# Mutations in an antibody Fv against a Neisseria phage associated protein

Target, the phage associated protein from Neisseria: METEYVYHDAVLLKAALAGRVFSLNVWLYPVYYPGGKEVRFEFEGCTDVSVFEHWLRQYAAVCVEDGDDECGLRVEGLAITGREGGLFTARFACDYLPVLRFNFSVLRETV

Starting Fv, with VH and VL each numbered sequentially: VH: QVQLVQSGAEVKKPGASVKVSCKAFGYTFTSFRIHWVRQAPGQGLEWVGWIHTVQGKTNYAQKFQGRVTMTRDTSISTAYMELSRLRSDDTAVYYCARPEWGVYSLAIWGQGTMVTVSS VL: DIQMTQSPSSVSASVGDRVTIACRASESVYTNLNWYQQRPGKAPQLLIYAASDLHSGVPSRFSGSGSGTDFTLTINSLQPEDFATYYCQQDFSYPYTFGGGTKLEIK

Here is the predicted structure of the unmutated complex.
């Protein structure tokens, strides 16, 4: 599964883990999406939520240093690959942070 | 056609500085951070840090903090790494590298720049 | 810093042999583990990313496995071009760190 969006200069507005659901709110760049477009990705059925703890701590530290509740990190990309057993792997890259890789079973997108 | 091309070999004396360049071809330079990795002769690889090509923010390995400065010039698609107060143990090949679309591991590497520090 | 320990530091093998190289992280890097091949005088080339995913153009005789702290690179049926040095590298946490390398030599 691939996302169909152009992520060039897109902005990560928020990342969060609630229970076993990891979410990303992304603002897609107005040059490619006139007026801008916010997409919320919800990754459900994450198999090992502990992977998010270090990354989210780093994410929070970068946002606190900027003093901005929106944070505004530039997205480098999001790639999703199918795996056996109904699982998918996501790879998410954005400013300043190491690549985040995790497994999940369902992706929901809200525009 | 995606490639990173680095400046030529340098010979320096202890205490001097060196500035290595890394010019990007075949892609939009501002799409990825540029990382720097070095390798002393006969030794393993060592990550030096990265520079954000749009904002100029940097992240350096602690070992190099205070001696390394990374910069870039987006108008010529070029990243730079400068290492100051050179010592003989800074003798190494210095590589620039960037992530690849979809993979996001360091897949695209420059050819390396040999920096030799000798009295 | 996450220390990456490779073993063995060198191995002698013949064309056609199967070789396994181990990499251990001092703390979990989950699947943020890459393998590189480096031939003398050349830049490293990515072989495996995300612990087990084969990079484009890499022959299927290469495979990676593991997660967390223990990882392996396996080369089935060695070819002459496989005699090189191999490095593991974690990209889970800064600073990114490499293993000490494993030199694969012709017997």
């Amino acid at each position: 599964m691939e996302t169909e969006y152009v992520y060039h200069d897109a902005v990560l507005l928020k990342a969060a883990l609630a229970g076993r659901v990891f979410s990303l709110n992304v603002w897609l760049y107005p040059v490619y999406y006139p007026g801008g477009k916010e997409v919320r990705f919800e990754f459900e059925g994450c198999t090992d939520v502990s992977v998010f703890e270090h990354w989210l701590r780093q994410y929070a530290a970068v946002c606190v240093e900027d003093g901005d509740d929106e944070c505004g990190l530039r997205v480098e990309g999001l790639a999703i690959t199918g795996r056996e057993g109904g699982l998918f792997t996501a790879r998410f890259a954005c400013d300043y942070l190491p690549v985040l890789r995790f497994n999940f079973s369902v992706l929901r997108e809200t525009v | 056609q995606v490639q990173l091309v680095q400046s030529g070999a340098e010979v320096k004396k202890p205490g001097a500085s060196v500035k290595v360049s890394c010019k990007a071809f075949g892609y939009t330079f501002t799409s990825f951070r540029i990382h720097w990795v070095r390798q002393a002769p006969g030794q393993g690889l060592e990550w030096v840090g990265w520079i954000h090509t749009v904002q100029g923010k940097t992240n350096y390995a602690q070992k190099f903090q205070g001696r390394v400065t990374m910069t870039r010039d987006t108008s010529i698609s070029t990243a730079y790494m400068e290492l100051s107060r050179l010592r003989s143990d800074d003798t190494a090949v210095y590589y620039c590298a960037r992530p690849e679309w979809g993979v996001y591991s360091l897949a695209i590497w420059g050819q390396g720049t040999m920096v030799t520090v000798s009295s | 810093d996450i220390q990456m320990t490779q073993s063995p530091s060198s191995v002698s093998a013949s064309v056609g042999d199967r070789v396994t190289i181990a990499c251990r992280a001092s703390e979990s890097v989950y699947t943020n583990l890459n393998w590189y091949q480096q031939r003398p005088g050349k830049a490293p080339q990515l072989l495996i990313y995300a612990a087990s995913d084969l990079h484009s153009g890499v022959p299927s005789r290469f495979s990676g496995s593991g997660s967390g702290t223990d990882f392996t690179l396996t080369i089935n049926s060695l070819q002459p071009e496989d005699f090189a040095t191999y490095y593991c590298q974690q990209d889970f946490s800064y600073p990114y760190t490499f293993g000490g390398g494993t030199k694969l030599e012709i017997k």

All structures and binding outcomes below were computed, and none was tested by experiment.

## Round 1: VH Arg33 to Ser

The VH Arg33 to Ser variant was predicted to bind worse and was dropped. Arginine had formed a salt bridge with target Glu76, hydrogen-bonded to the backbone of Cys94 and Leu97, and rested against Tyr96. The variant could not be placed reliably, but serine is probably too short to replace those contacts.

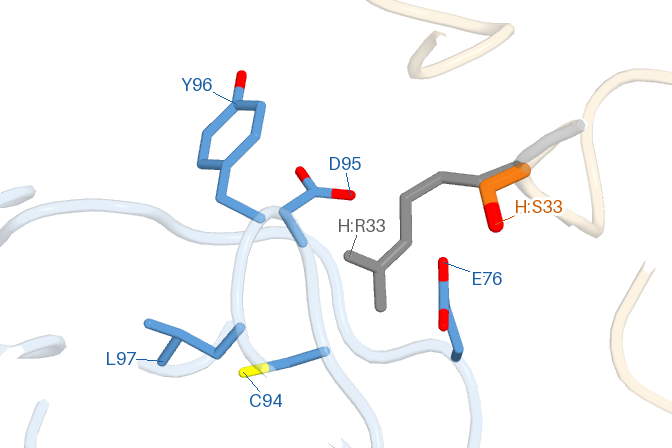
VH Arg33 (gray) to Ser (orange), overlaid on the template's pose, with target Glu76, Cys94, Tyr96 and Leu97 in blue. Dashes in these pictures mark polar contacts in a single prediction; some don't hold up in repeat predictions, and the text doesn't count them.

## Round 2: VH His52 to Ser

With VH His52 changed to Ser, predicted affinity rose sharply, and this variant became the template. Serine kept the hydrogen bond to target Asp95 while giving up histidine's packing against Asp95 and Tyr96. VH Arg33 also lost its Tyr96 packing, but it and VH Phe32 gained contacts with target Glu76, and VH Thr28 met target His8. The smaller residue may have let VH settle closer.

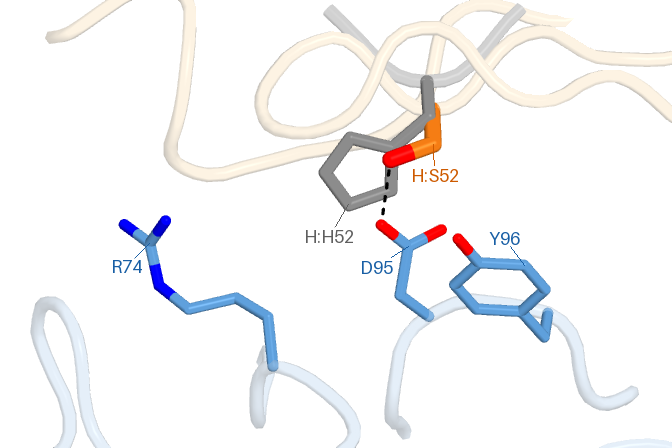
VH His52 to Ser, with target Arg74, Asp95 and Tyr96.

## Round 3: VL Tyr94 to Leu

VL Tyr94 to Leu was predicted to be strongly affinity-reducing and was discarded. Tyrosine had hydrogen-bonded to the backbone of target Tyr96 and Leu97 and lain against both residues and Pro98. Leucine, with neither ring nor hydroxyl, kept only the Pro98 contact.

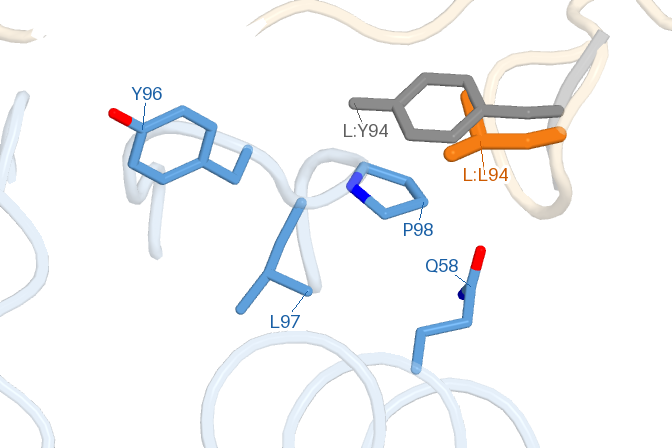
VL Tyr94 to Leu, with target Tyr96, Leu97 and Pro98.

## Round 4: VH Gly102 to Leu

The VH Gly102 to Leu variant's predicted affinity decreased greatly, so the template stood. The glycine backbone had hydrogen-bonded to target Arg91. No dependable pose emerged for the variant, perhaps because this part of CDR-H3 had no room for leucine.

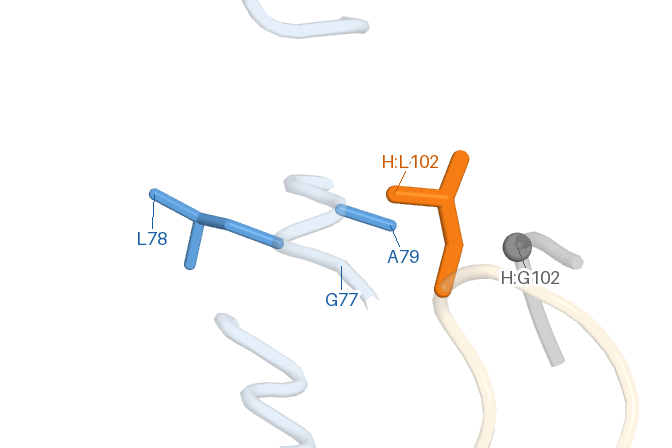
VH Gly102 to Leu, overlaid on the template's pose, with target Gly77, Leu78 and Ala79.

## Round 5: VL Tyr30 to Ile

The VL Tyr30 to Ile variant was expected to bind far worse and was dropped. Tyrosine had hydrogen-bonded to target Ser50 and covered Ser50 and Val51. Isoleucine's side chain cannot make that bond, though the variant's actual contacts were uncertain.

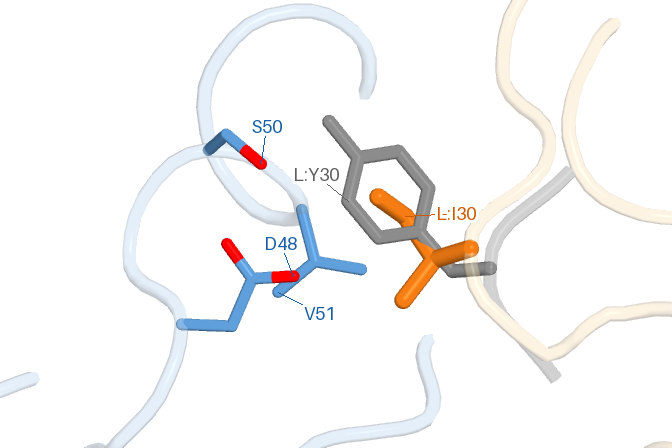
VL Tyr30 to Ile, with target Asp48, Ser50 and Val51.

## Round 6: VL Asp91 to Gly

When the binder carried VL Asp91 to Gly, computed affinity fell steeply, and the template was unchanged. Aspartate had paired with the positive charge of target Arg101 and touched Val99. Glycine has no side chain for either job, and the complex could not be modelled with confidence.

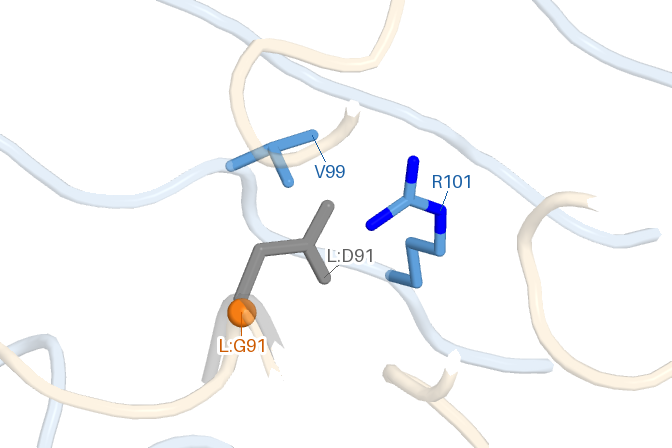
VL Asp91 to Gly, overlaid on the template's pose, with target Val99 and Arg101.

## Round 7: VL Tyr30 to Lys

VL Tyr30 to Lys was modelled as strongly affinity-reducing and was rejected. Lysine might seem suited to nearby target Asp48, but no reliable pose resulted. As with isoleucine, losing tyrosine's ring and hydroxyl against target Ser50 and Val51 was the likely cost.

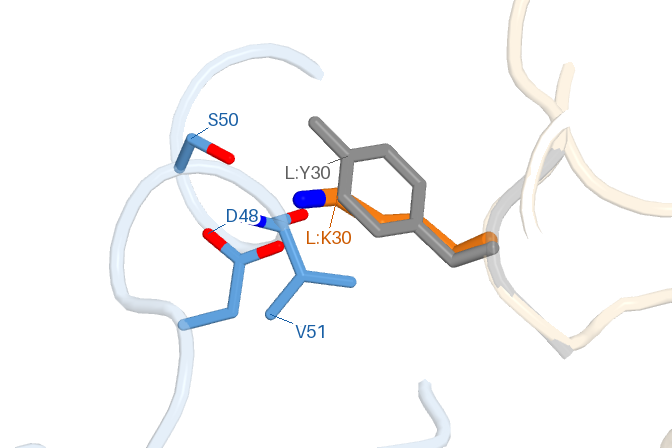
VL Tyr30 to Lys, overlaid on the template's pose, with target Asp48, Ser50 and Val51.

## Round 8: VH Gly102 to Trp

The VH Gly102 to Trp variant's predicted affinity decreased sharply, and glycine stayed. The pose was too uncertain to show whether the backbone bond to target Arg91 survived. Together with leucine, this suggested that the loop needed glycine's small size or backbone freedom.

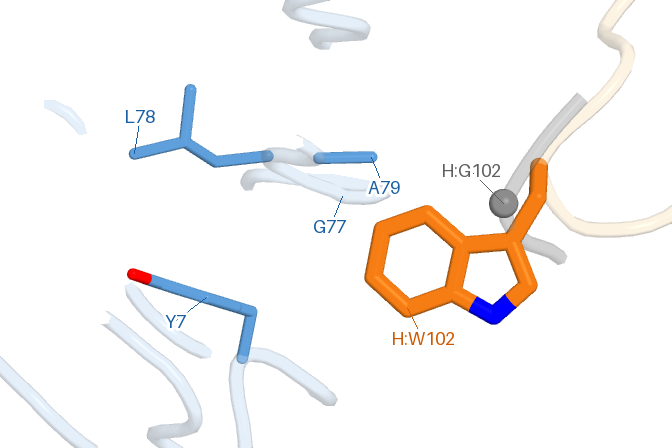
VH Gly102 to Trp, with target Tyr7, Gly77, Leu78 and Ala79.

## Round 9: VL Asn32 to Leu

The VL Asn32 to Leu variant was predicted to bind far worse and was set aside. Asparagine had hydrogen-bonded to the backbone of target Val99 and leaned on Arg101. Leucine gave no trustworthy pose. Since the two are similar in size, the polar amide probably mattered.

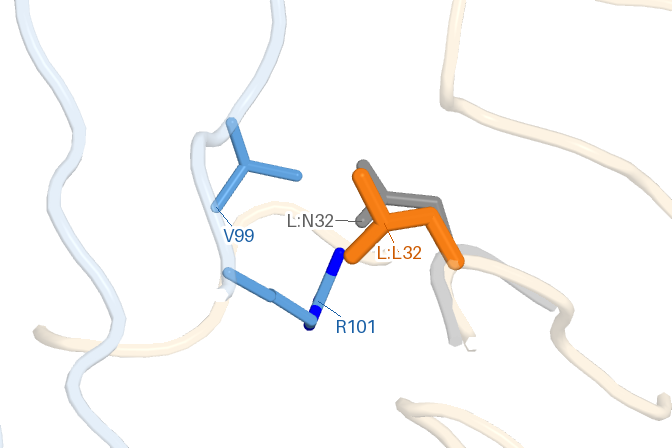
VL Asn32 to Leu, overlaid on the template's pose, with target Val99 and Arg101.

## Round 10: VH Gln55 to Arg

With VH Gln55 changed to Arg, predicted affinity rose, and the mutation joined VH Ser52 in the template. Glutamine had hydrogen-bonded to target Tyr96. Arginine instead lay against that residue and bonded to the backbone of target Gly72, plausibly helped by its longer reach. Among other shifts, VH Lys57 gained a salt bridge with target Glu65.

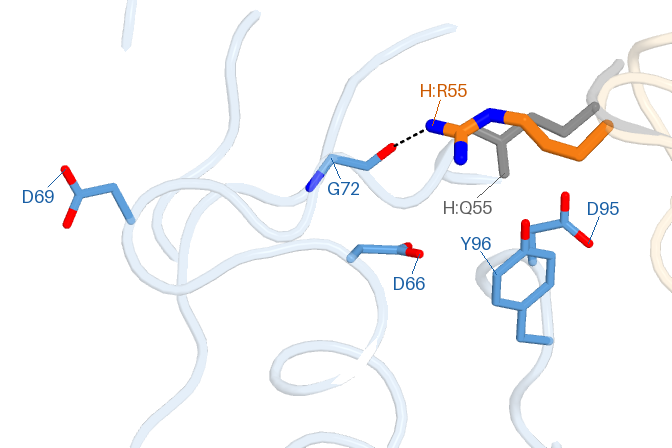
VH Gln55 to Arg, with target Asp66, Asp69, Gly72 and Tyr96.

## Round 11: VL Thr31 to Glu

VL Thr31 to Glu was computed to be strongly affinity-reducing and was not kept. Threonine had only grazed target Arg101, and glutamate merely brushed Arg101 and Asn103, forming no salt bridge. Elsewhere, the bridge from VL Asp53 to target Arg83 disappeared while other contacts formed. These changes did not clearly explain so large a loss.

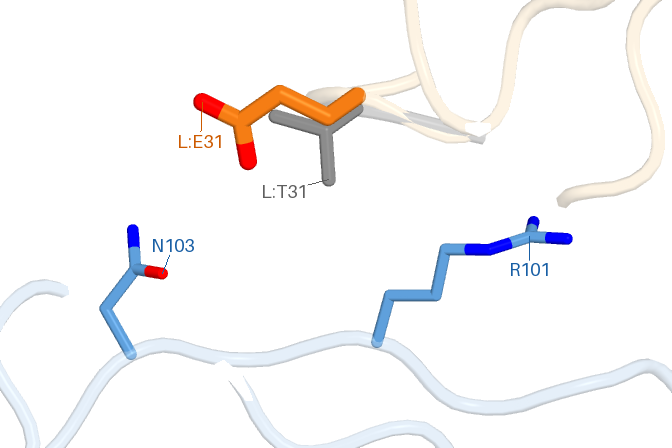
VL Thr31 to Glu, with target Arg101 and Asn103.

## Round 12: VL Tyr30 to Lys

On the template containing VH Arg55, the VL Tyr30 to Lys variant's predicted affinity again decreased greatly, and tyrosine stayed. Here it had contacted target Asp48 as well as Ser50 and Val51. Lysine once more left the pose unresolved.

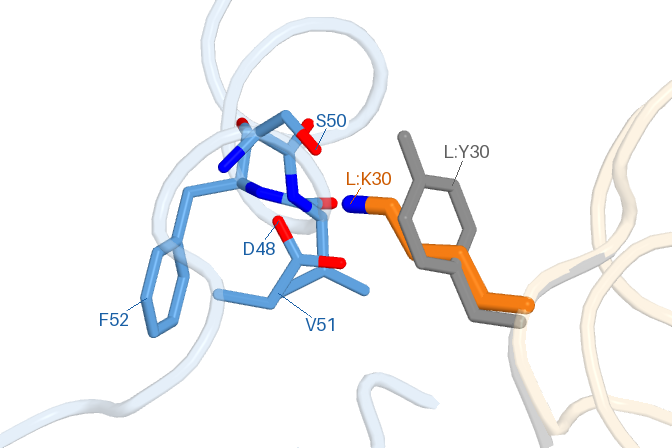
VL Tyr30 to Lys, overlaid on the template's pose, with target Asp48, Ser50, Val51 and Phe52.

## Round 13: VL Thr31 to Tyr

The VL Thr31 to Tyr variant was expected to bind worse and was dropped. Like glutamate, tyrosine only skimmed target Arg101 and Asn103, so the contacts offered little explanation. Threonine may have supported the shape of CDR-L1 better than either larger residue.

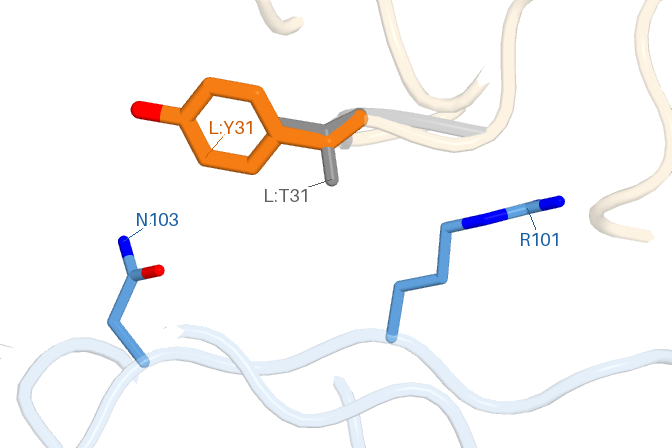
VL Thr31 to Tyr, with target Arg101 and Asn103.

## Round 14: VL Phe92 to His

When the binder carried VL Phe92 to His, modelled affinity fell sharply, so the template stood. Phenylalanine had sat against target His54, whereas the more polar histidine made only glancing contact with Val51, His54 and Pro98. The hydrogen bonds from VL Asn32 to target Val99 and from VH Val103 to target Arg101 also vanished, suggesting a wider disturbance.

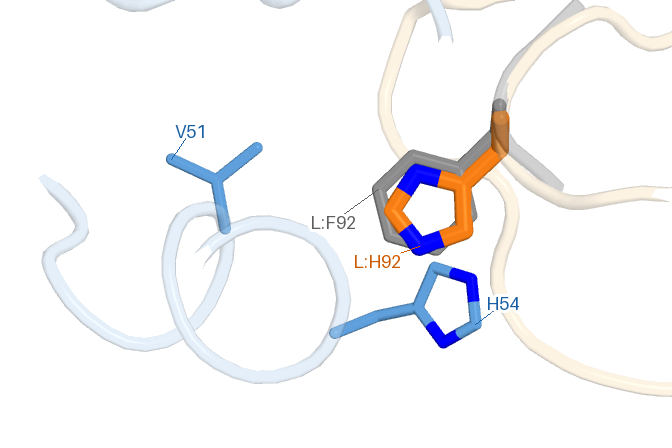
VL Phe92 to His, with target Val51 and His54.

## Round 15: VH Trp101 to Asp

VH Trp101 to Asp was predicted to be affinity-enhancing and entered the template. Tryptophan had rested on target Val6 and His8, while aspartate scarcely reached target Glu76. VH Arg33 regained its packing with target Tyr96, but other contacts were lost, so the interface changes did not readily explain the gain.

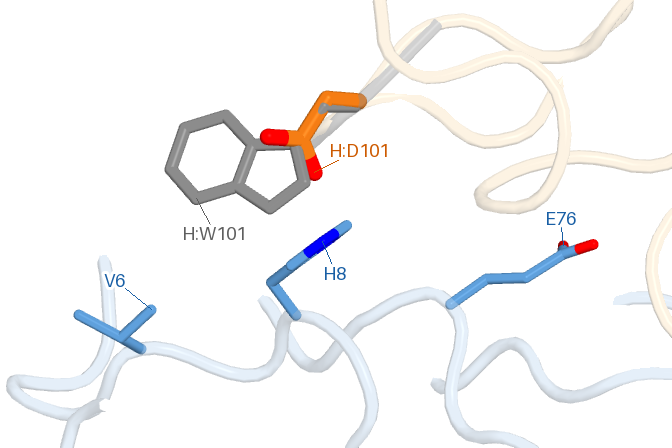
VH Trp101 to Asp, with target Val6, His8 and Glu76.

## Round 16: VL Phe92 to Leu

The VL Phe92 to Leu variant's predicted affinity was roughly maintained, and the template kept phenylalanine. Leucine preserved the packing against target His54 and its backbone bonded to target Gln58, although VL Ser93 lost its His54 contacts. Set beside histidine, this suggested that hydrophobicity mattered more than a ring.

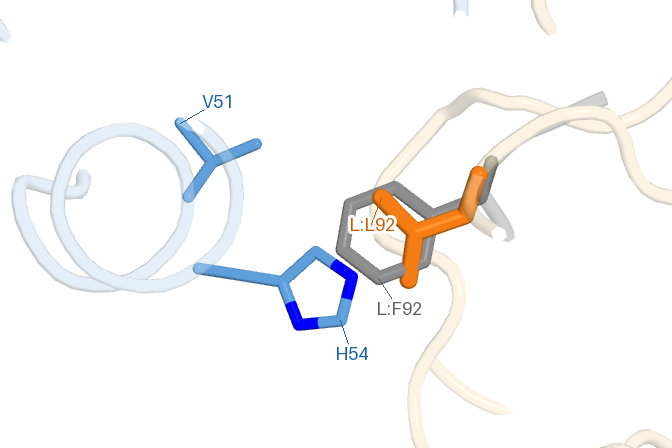
VL Phe92 to Leu, with target Val51 and His54.

## Round 17: VL Asp53 to Gly

The VL Asp53 to Gly variant showed no clear predicted gain or loss and was not adopted. Glycine gave up the salt bridge with target Arg83 and made no stable contact. Either that bridge contributed little, or new packing by VL Tyr30 and VL Asp91 offset its loss.

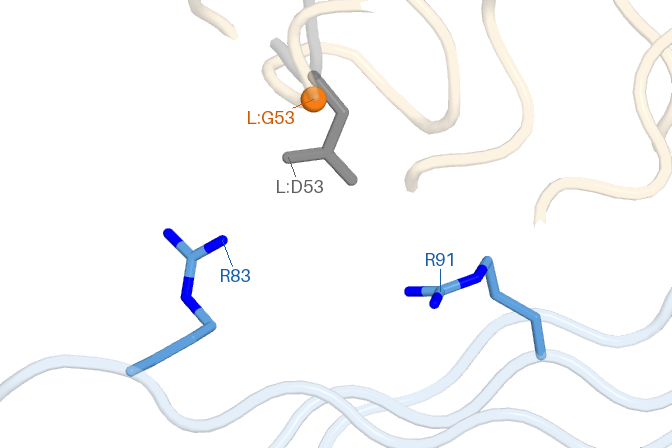
VL Asp53 to Gly, with target Arg83 and Arg91.

## What this target wants from a binder

The best design was the round 15 template, combining VH His52 to Ser, Gln55 to Arg and Trp101 to Asp. It had a confidently modelled interface and was predicted to bind far better than the starting Fv.

Its sequence: VH: QVQLVQSGAEVKKPGASVKVSCKAFGYTFTSFRIHWVRQAPGQGLEWVGWISTVRGKTNYAQKFQGRVTMTRDTSISTAYMELSRLRSDDTAVYYCARPEDGVYSLAIWGQGTMVTVSS VL: DIQMTQSPSSVSASVGDRVTIACRASESVYTNLNWYQQRPGKAPQLLIYAASDLHSGVPSRFSGSGSGTDFTLTINSLQPEDFATYYCQQDFSYPYTFGGGTKLEIK

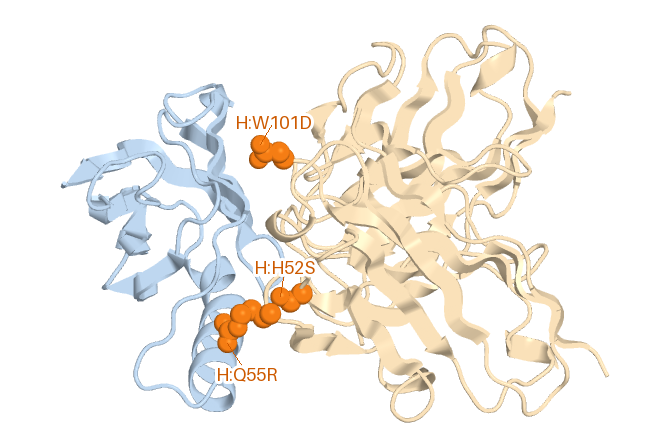
The final complex, with the target pale blue, the binder pale orange and side chains that differ from the start as orange spheres.

The predictions favored a binder that gripped the target from Cys94 to Arg101, with support at Glu76 and the helix bearing Ser50, Val51 and His54. In VH, that meant a long, positive Arg33 reaching target Glu76, a small, polar Ser52 at target Asp95, and Arg55 against target Tyr96. CDR-H3 fared best with glycine at 102 and aspartate rather than tryptophan at 101.

In VL, they favored tyrosines at 30 and 94 for combined packing and hydrogen bonding, the Asn32 amide at the backbone of target Val99, acidic Asp91 opposite target Arg101, and hydrophobic phenylalanine or leucine at 92. The VL Asp53 salt bridge appeared dispensable.

The predictions argued against adding bulk at VH Gly102 or VL Thr31, putting histidine at VL position 92, or removing the polar groups that held the target's backbone.